# Design review: an antibody Fv against an Alphaproteobacterial HPt domain

The target is an HPt domain-containing protein from Alphaproteobacteria, and the sequence may be one domain of it: MPHRLHKETPQLVAAFEKRLGNDKIELLSTADCLYASGSKVDFEVVRYIAHRIVGSARLFGCEDLTKPALDVQRLVENGADTDVVIQAVKKLADLIDRKLVEGIPGPDLSGLKLH

The starting binder is an antibody Fv, a heavy and a light variable domain: VH: QVQLQQSDAELVKPGASVKISCKASGYTFTNYGMHWAKQKPEQGLEWIGYIVPIFGTAKYNEKFKGKATLTADKSSSTAYMQLNSLTSEDSAVYFCKRIRDDHWGQGTTLTVSS VL: DIQMTQSPASLSVSVGETVTITCRASENIYNKLAWYQQKQGKSPQLLVYAASNLADGVPSRFSGSGSGTQYSLKINSLQSEDFGSYYCQHSYTPTTTFGGGTRLEIK

HPt domains typically relay phosphoryl groups in bacterial signalling. Binder residues carry the prefix H: (heavy) or L: (light), and target residues are called the target's. Numbering runs sequentially along each chain, not by an antibody scheme.

## The site and the starting interface

The heavy chain covers most of the site. In CDR-H1, H:N31 packs against the target's A80 and shares a backbone-to-backbone hydrogen bond with D81, which H:Y32 also contacts. In CDR-H2, H:Y50 and H:T57 hydrogen-bond to the target's Q87, H:V52 rests on V84 and Q87, H:I54 meets L75, and H:F55 covers Q87, A88 and K91. In CDR-H3, H:R100 forms a salt bridge with D81. The light chain holds the other edge: L:Y30 lies against A36, L:Y92 against Y35, and L:P94 against Y35 and D83.

Structures and outcomes alike are computed, the outcomes from interface scores, and nothing here has been measured. Whether any candidate really binds is unknown. Each candidate is built on the incumbent, the best design so far, and judged against it.

## H:F55G

If the binder undergoes H:F55G, its complex with the target is predicted to form far less readily. The incumbent stays. The phenylalanine in CDR-H2 covers the target's Q87, A88 and K91. The mutated loop has no reliably modelled position, so its new contacts can't be read. The likely reason is that glycine has no side chain with which to replace the aromatic surface.

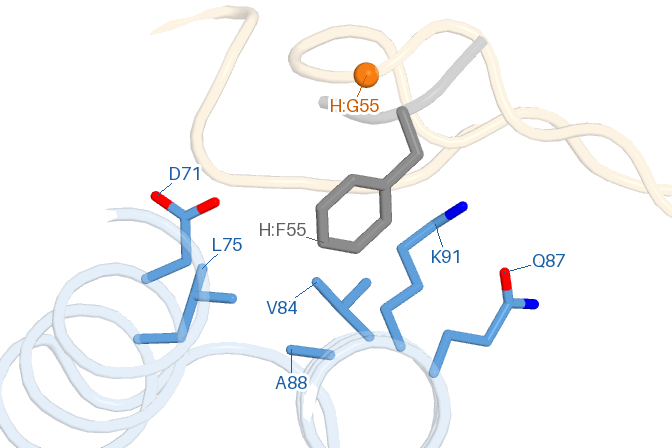
H:F55G laid onto the earlier design's pose, with the old side chain gray, the new residue orange and the target's D71, L75, V84, Q87, A88 and K91 blue. Here and below, any dashes link polar atoms that lie close in one sampled model; the text follows the consensus of the predictions, so the two can differ.

## H:N31L

H:N31L, compared with the incumbent, is predicted to enhance affinity for the target, and it becomes the new incumbent. The CDR-H1 asparagine packs against the target's A80. Leucine keeps that contact, adds N78, and retains the backbone hydrogen bond with D81. Elsewhere, H:F55 now reaches L75 and H:R100 gains a salt bridge with D83. A plausible reason is that leucine offers more hydrophobic surface than asparagine.

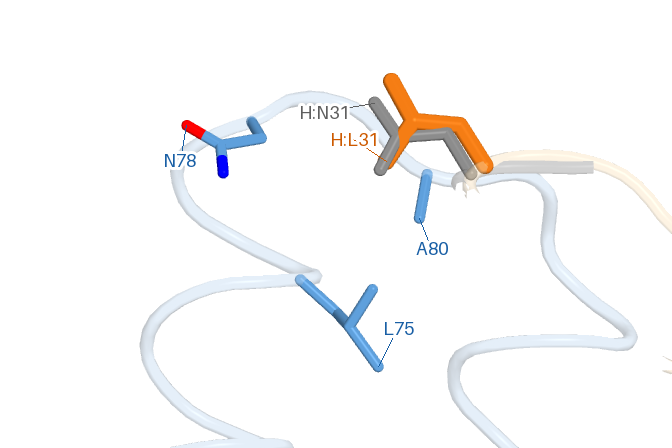
H:N31L beside the target's L75, N78 and A80.

## L:Y30H

Scoring of L:Y30H against the target places it about level with the incumbent, a predicted tie that leaves the incumbent in place. This CDR-L1 residue sits over the target's A36, and histidine packs there just as tyrosine does. Alanine is small, so the contact probably demands little of its partner.

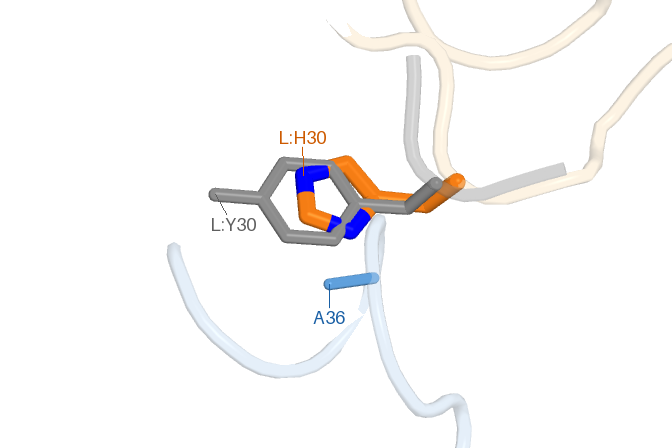
L:Y30H beside the target's A36.

## H:Y32H

For H:Y32H, the model expects binding to fall, and the incumbent stays. Tyrosine in CDR-H1 packs on the target's D81. Histidine still does, and adds a hydrogen bond to D81, while H:G33 gains a backbone hydrogen bond to the same residue. Against that, H:R100 loses its salt bridges with both D81 and D83, and H:F55 loses L75. The lost charge pairing may well outweigh the new hydrogen bonds.

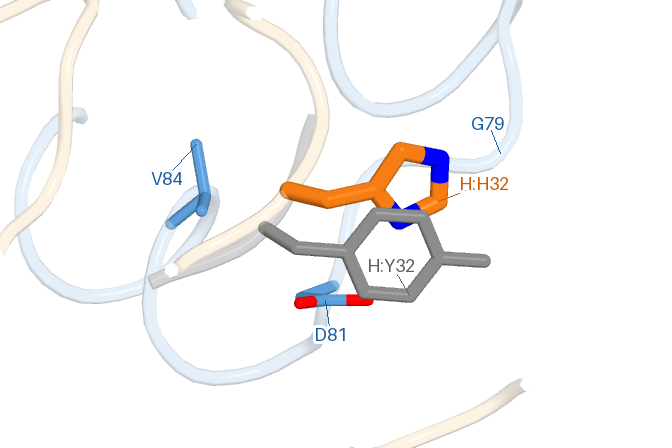
H:Y32H beside the target's G79, D81 and V84.

## H:L31F

The predicted effect of H:L31F on binding is to weaken it, so the incumbent, with leucine here, is kept. Leucine touches the target's N78 and A80. Phenylalanine keeps both, adds L75 and preserves the backbone hydrogen bond with D81, but H:F55 loses its own contact with L75. The larger ring may simply take over surface that H:F55 was using, though the contacts don't settle the matter.

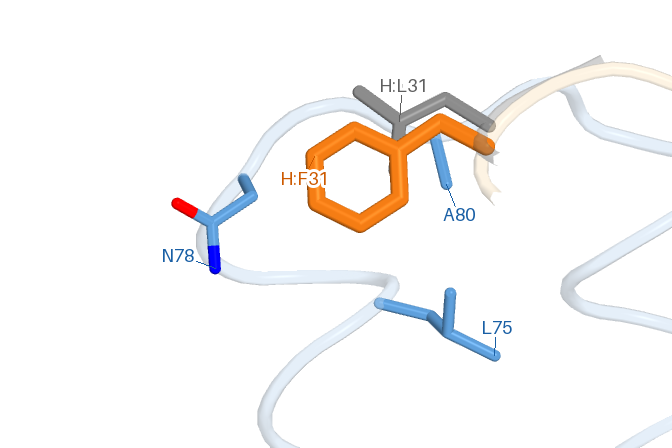
H:L31F beside the target's L75, N78 and A80.

## H:F55I

By the model's reckoning, the H:F55I variant is a far weaker binder than the incumbent, which stays. In the incumbent, H:F55 spans the target's D71, L75, Q87, A88 and K91. Isoleucine is also hydrophobic, yet the model can't place it with confidence. It is smaller and has no aromatic ring, which suggests that greasiness alone is not enough here.

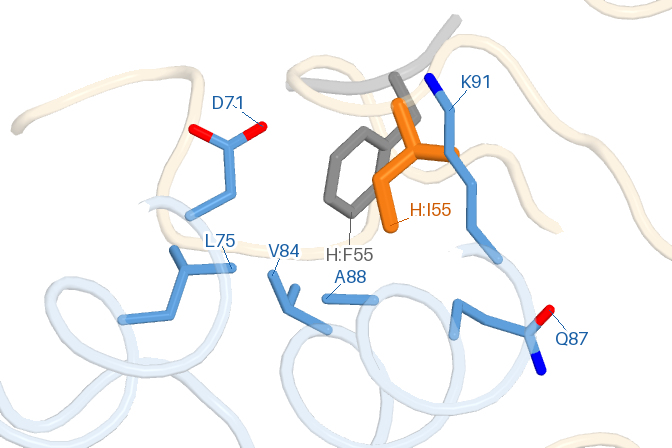
H:F55I beside the target's D71, L75, V84, Q87, A88 and K91.

## H:I54S

If the binder undergoes H:I54S, its complex with the target is predicted to form far less readily, and the incumbent is unchanged. Isoleucine at this CDR-H2 position packs against the target's L75, one hydrophobic side chain on another. The serine variant has no trustworthy modelled placement. Serine is small and polar, so it is probably a poor match for leucine.

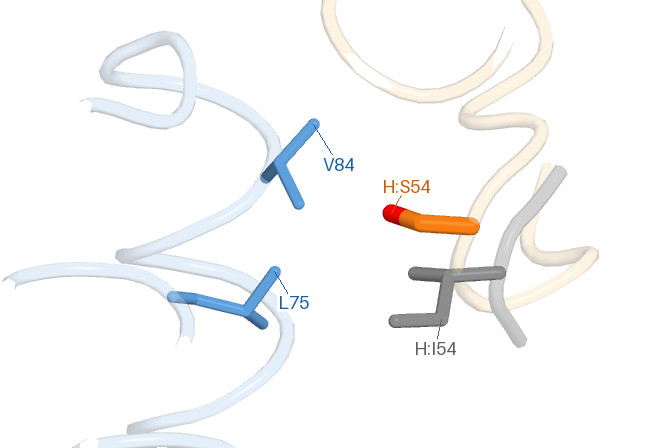
H:I54S laid onto the earlier design's pose, beside the target's L75 and V84.

## H:G33L

H:G33L, compared with the incumbent, is predicted to enhance affinity for the target, and it is carried forward. Glycine in CDR-H1 makes only slight contact with the target's V84, whereas leucine packs on both D83 and V84. There is a cost nearby: H:V52 loses V84 and H:F55 loses L75. The gain probably comes from giving a bare position a hydrophobic side chain.

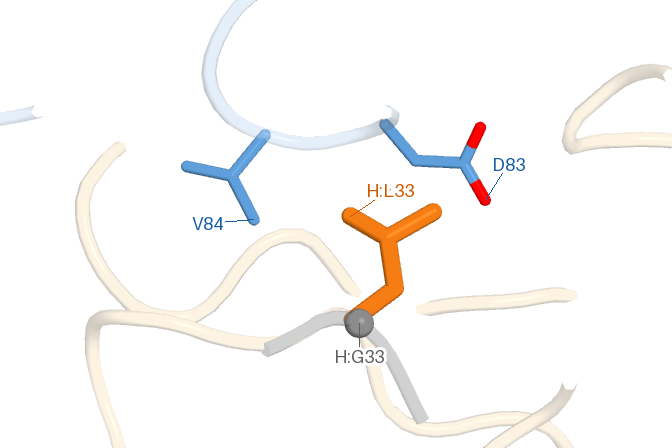
H:G33L beside the target's D83 and V84.

## H:L31N + H:D101Y + L:T96S

Scoring of H:L31N + H:D101Y + L:T96S against the target places it below the incumbent, so the predicted best is unchanged. At H:31, asparagine keeps the target's A80 and the backbone hydrogen bond with D81 but gives up N78. H:101 in CDR-H3 and L:96 in CDR-L3 have no steady target contact before or after. The smaller hydrophobic contact at H:31 is a reasonable suspect, but the three mutations came together and the blame can't be assigned.

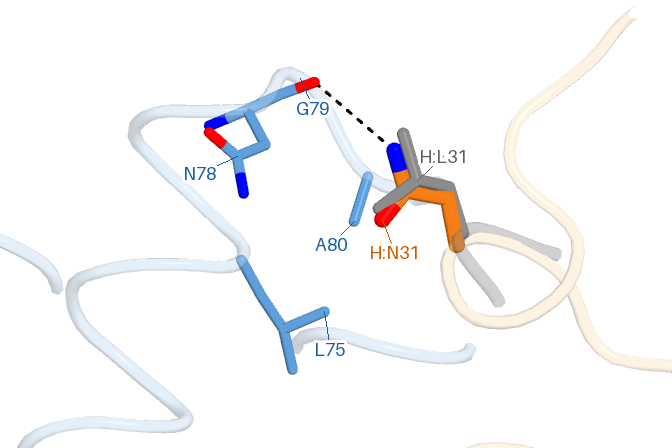
H:L31N beside the target's L75, N78, G79 and A80.

## H:Y50K

For H:Y50K, the model expects binding to fall sharply. The incumbent stays. Tyrosine in CDR-H2 hydrogen-bonds to the target's Q87, and lysine makes no steady contact at all. H:F55 also loses D71, while H:R100 gains packing on D81. Lysine swaps an aromatic, neutral side chain for a flexible charged one, which seems unsuited to this spot.

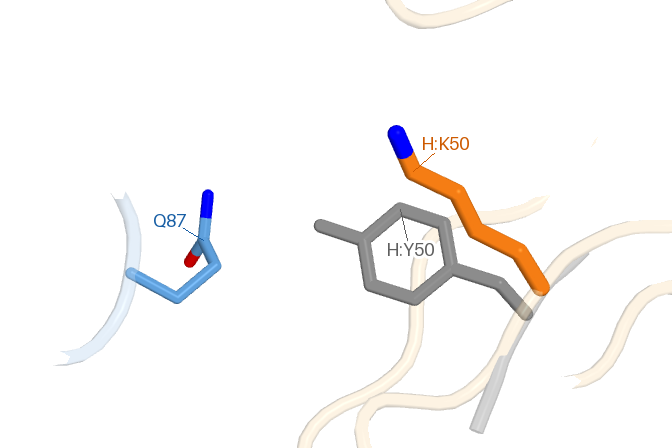
H:Y50K beside the target's Q87.

## H:F55E

The predicted effect of H:F55E on binding is to weaken it greatly, and the incumbent holds its place. Phenylalanine here contacts the target's D71, Q87, A88 and K91. Glutamate might be hoped to pair with the positive K91, but the model gives it no dependable position. A charged side chain cannot supply the same aromatic surface, and the negative D71 is also close by.

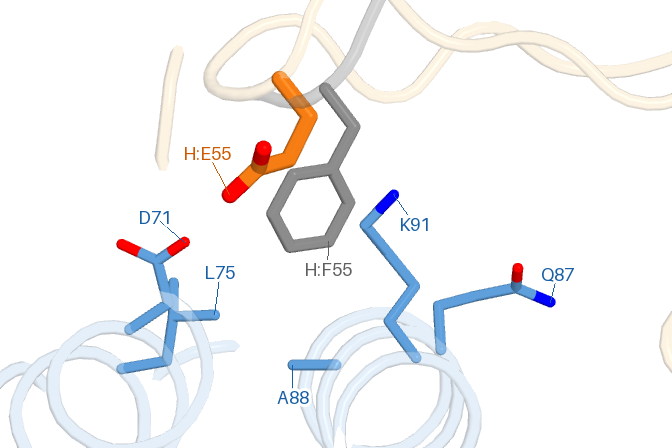
H:F55E laid onto the earlier design's pose, beside the target's D71, L75, Q87, A88 and K91.

## H:I99G + H:D101Y + L:T96S

By the model's reckoning, the H:I99G + H:D101Y + L:T96S variant is about as good a binder as the incumbent, which is retained. H:I99, in CDR-H3, only grazes the target's D83, and glycine loses even that. The other two positions make no steady contact in either version. H:R100 loses its salt bridge with D81, yet the prediction hardly moves. Either that bridge matters little here or something offsets it; the contacts don't say which.

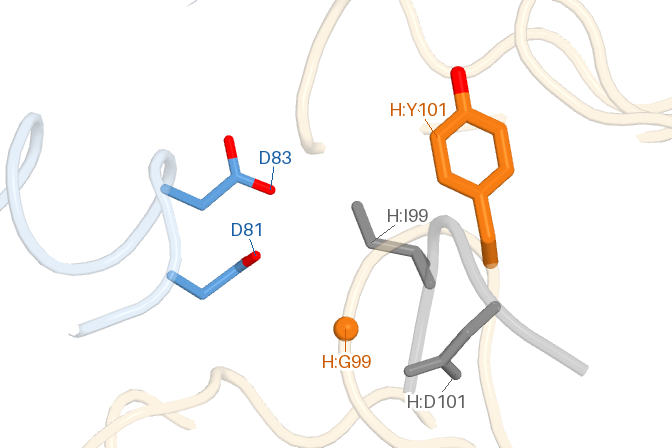
H:I99G and H:D101Y beside the target's D81 and D83.

## L:Y30L

If the binder undergoes L:Y30L, its complex with the target is predicted to form about as readily, and the incumbent stays. Leucine packs on the target's A36, as tyrosine does and as histidine did. Neither an aromatic ring nor a polar group appears to be needed against this alanine.

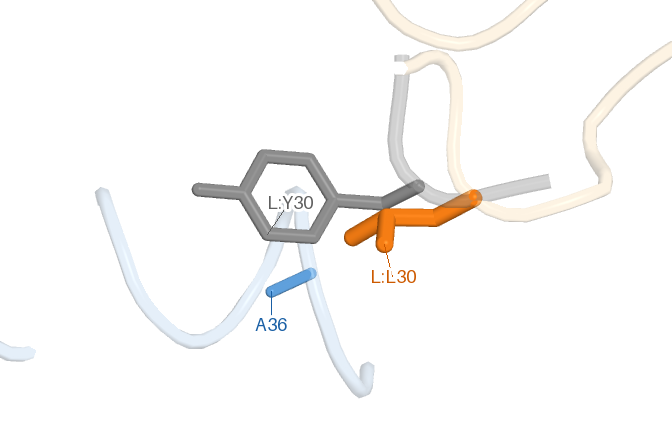
L:Y30L beside the target's A36.

## L:K32S

L:K32S, compared with the incumbent, is predicted to reduce affinity for the target by a large margin, so the incumbent is kept. The CDR-L1 lysine makes only slight contact with the target's Y35 and A36, and serine makes none that lasts. Serine is shorter and uncharged, but so small a change in contacts doesn't explain so large a drop.

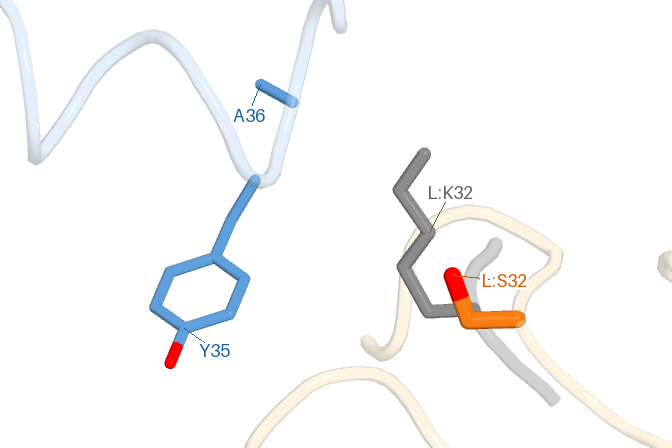
L:K32S beside the target's Y35 and A36.

## H:L31F + H:I99G + L:Y30G

Scoring of H:L31F + H:I99G + L:Y30G against the target places it above the incumbent, and this predicted improvement is carried forward. H:F31 keeps the target's N78, A80 and the backbone hydrogen bond with D81, and adds L75. H:G99 gives up a faint touch on D83, and L:G30 gives up A36. H:F55 loses D71 and H:R100 loses its salt bridge with D81. The added aromatic contact at H:31 may help, but no variant isolates it on this background, where H:33 is leucine.

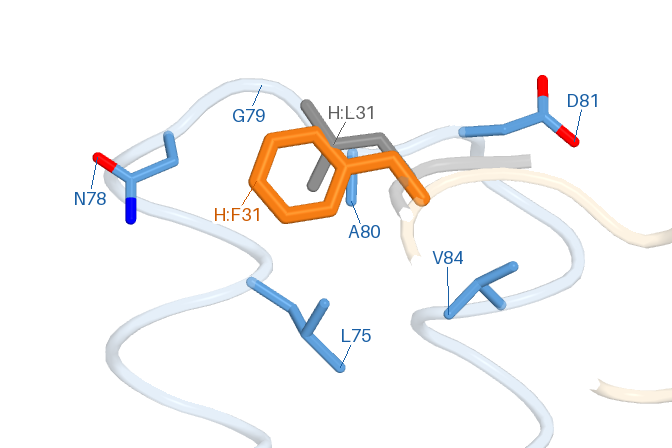
H:L31F beside the target's L75, N78, G79, A80, D81 and V84.

## The overall best

The last candidate is the overall best, predicted to bind far better than the start. It differs by H:N31F + H:G33L + H:I99G + L:Y30G: VH: QVQLQQSDAELVKPGASVKISCKASGYTFTFYLMHWAKQKPEQGLEWIGYIVPIFGTAKYNEKFKGKATLTADKSSSTAYMQLNSLTSEDSAVYFCKRGRDDHWGQGTTLTVSS VL: DIQMTQSPASLSVSVGETVTITCRASENIGNKLAWYQQKQGKSPQLLVYAASNLADGVPSRFSGSGSGTQYSLKINSLQSEDFGSYYCQHSYTPTTTFGGGTRLEIK

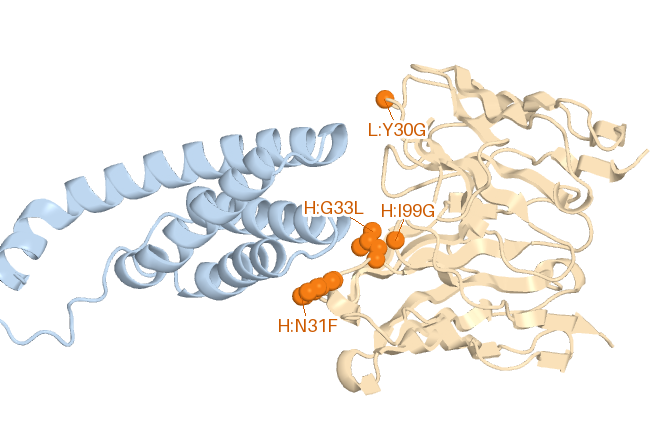
The whole final complex, with the target pale blue, the binder pale orange and the side chains that differ from the start shown as orange spheres.

## What this target wants from a binder

The predictions favor a heavy chain that lays hydrophobic and aromatic side chains along the target's L75 to K91 stretch. H:55 carries much of this and calls for phenylalanine: glycine, isoleucine and glutamate all fare far worse. H:54 favors isoleucine against L75, with serine a poor substitute. H:50 favors tyrosine, which hydrogen-bonds to Q87, over lysine.

In CDR-H1, leucine is favored over glycine at H:33, and tyrosine over histidine at H:32. At H:31, leucine beats asparagine. Phenylalanine there is less certain: it lost to leucine when H:33 was glycine, yet belongs to the best design, where H:33 is leucine and two other mutations arrived with it.

H:R100 faces the acidic D81 and D83 and is worth keeping, though it was never mutated and its salt bridge with D81 seems dispensable. On the light chain, L:K32 is strongly favored over serine; in the final model its side chain hydrogen-bonds to the backbone of A36. L:30 is forgiving, accepting tyrosine, histidine or leucine about equally, with glycine seen only in combination. Glycine at H:99 is likewise tolerated in combination, its own effect unknown.

The predictions advise against small, polar or charged replacements at the CDR-H2 contacts tested, and against judging a position by its visible contacts alone, as L:K32 shows.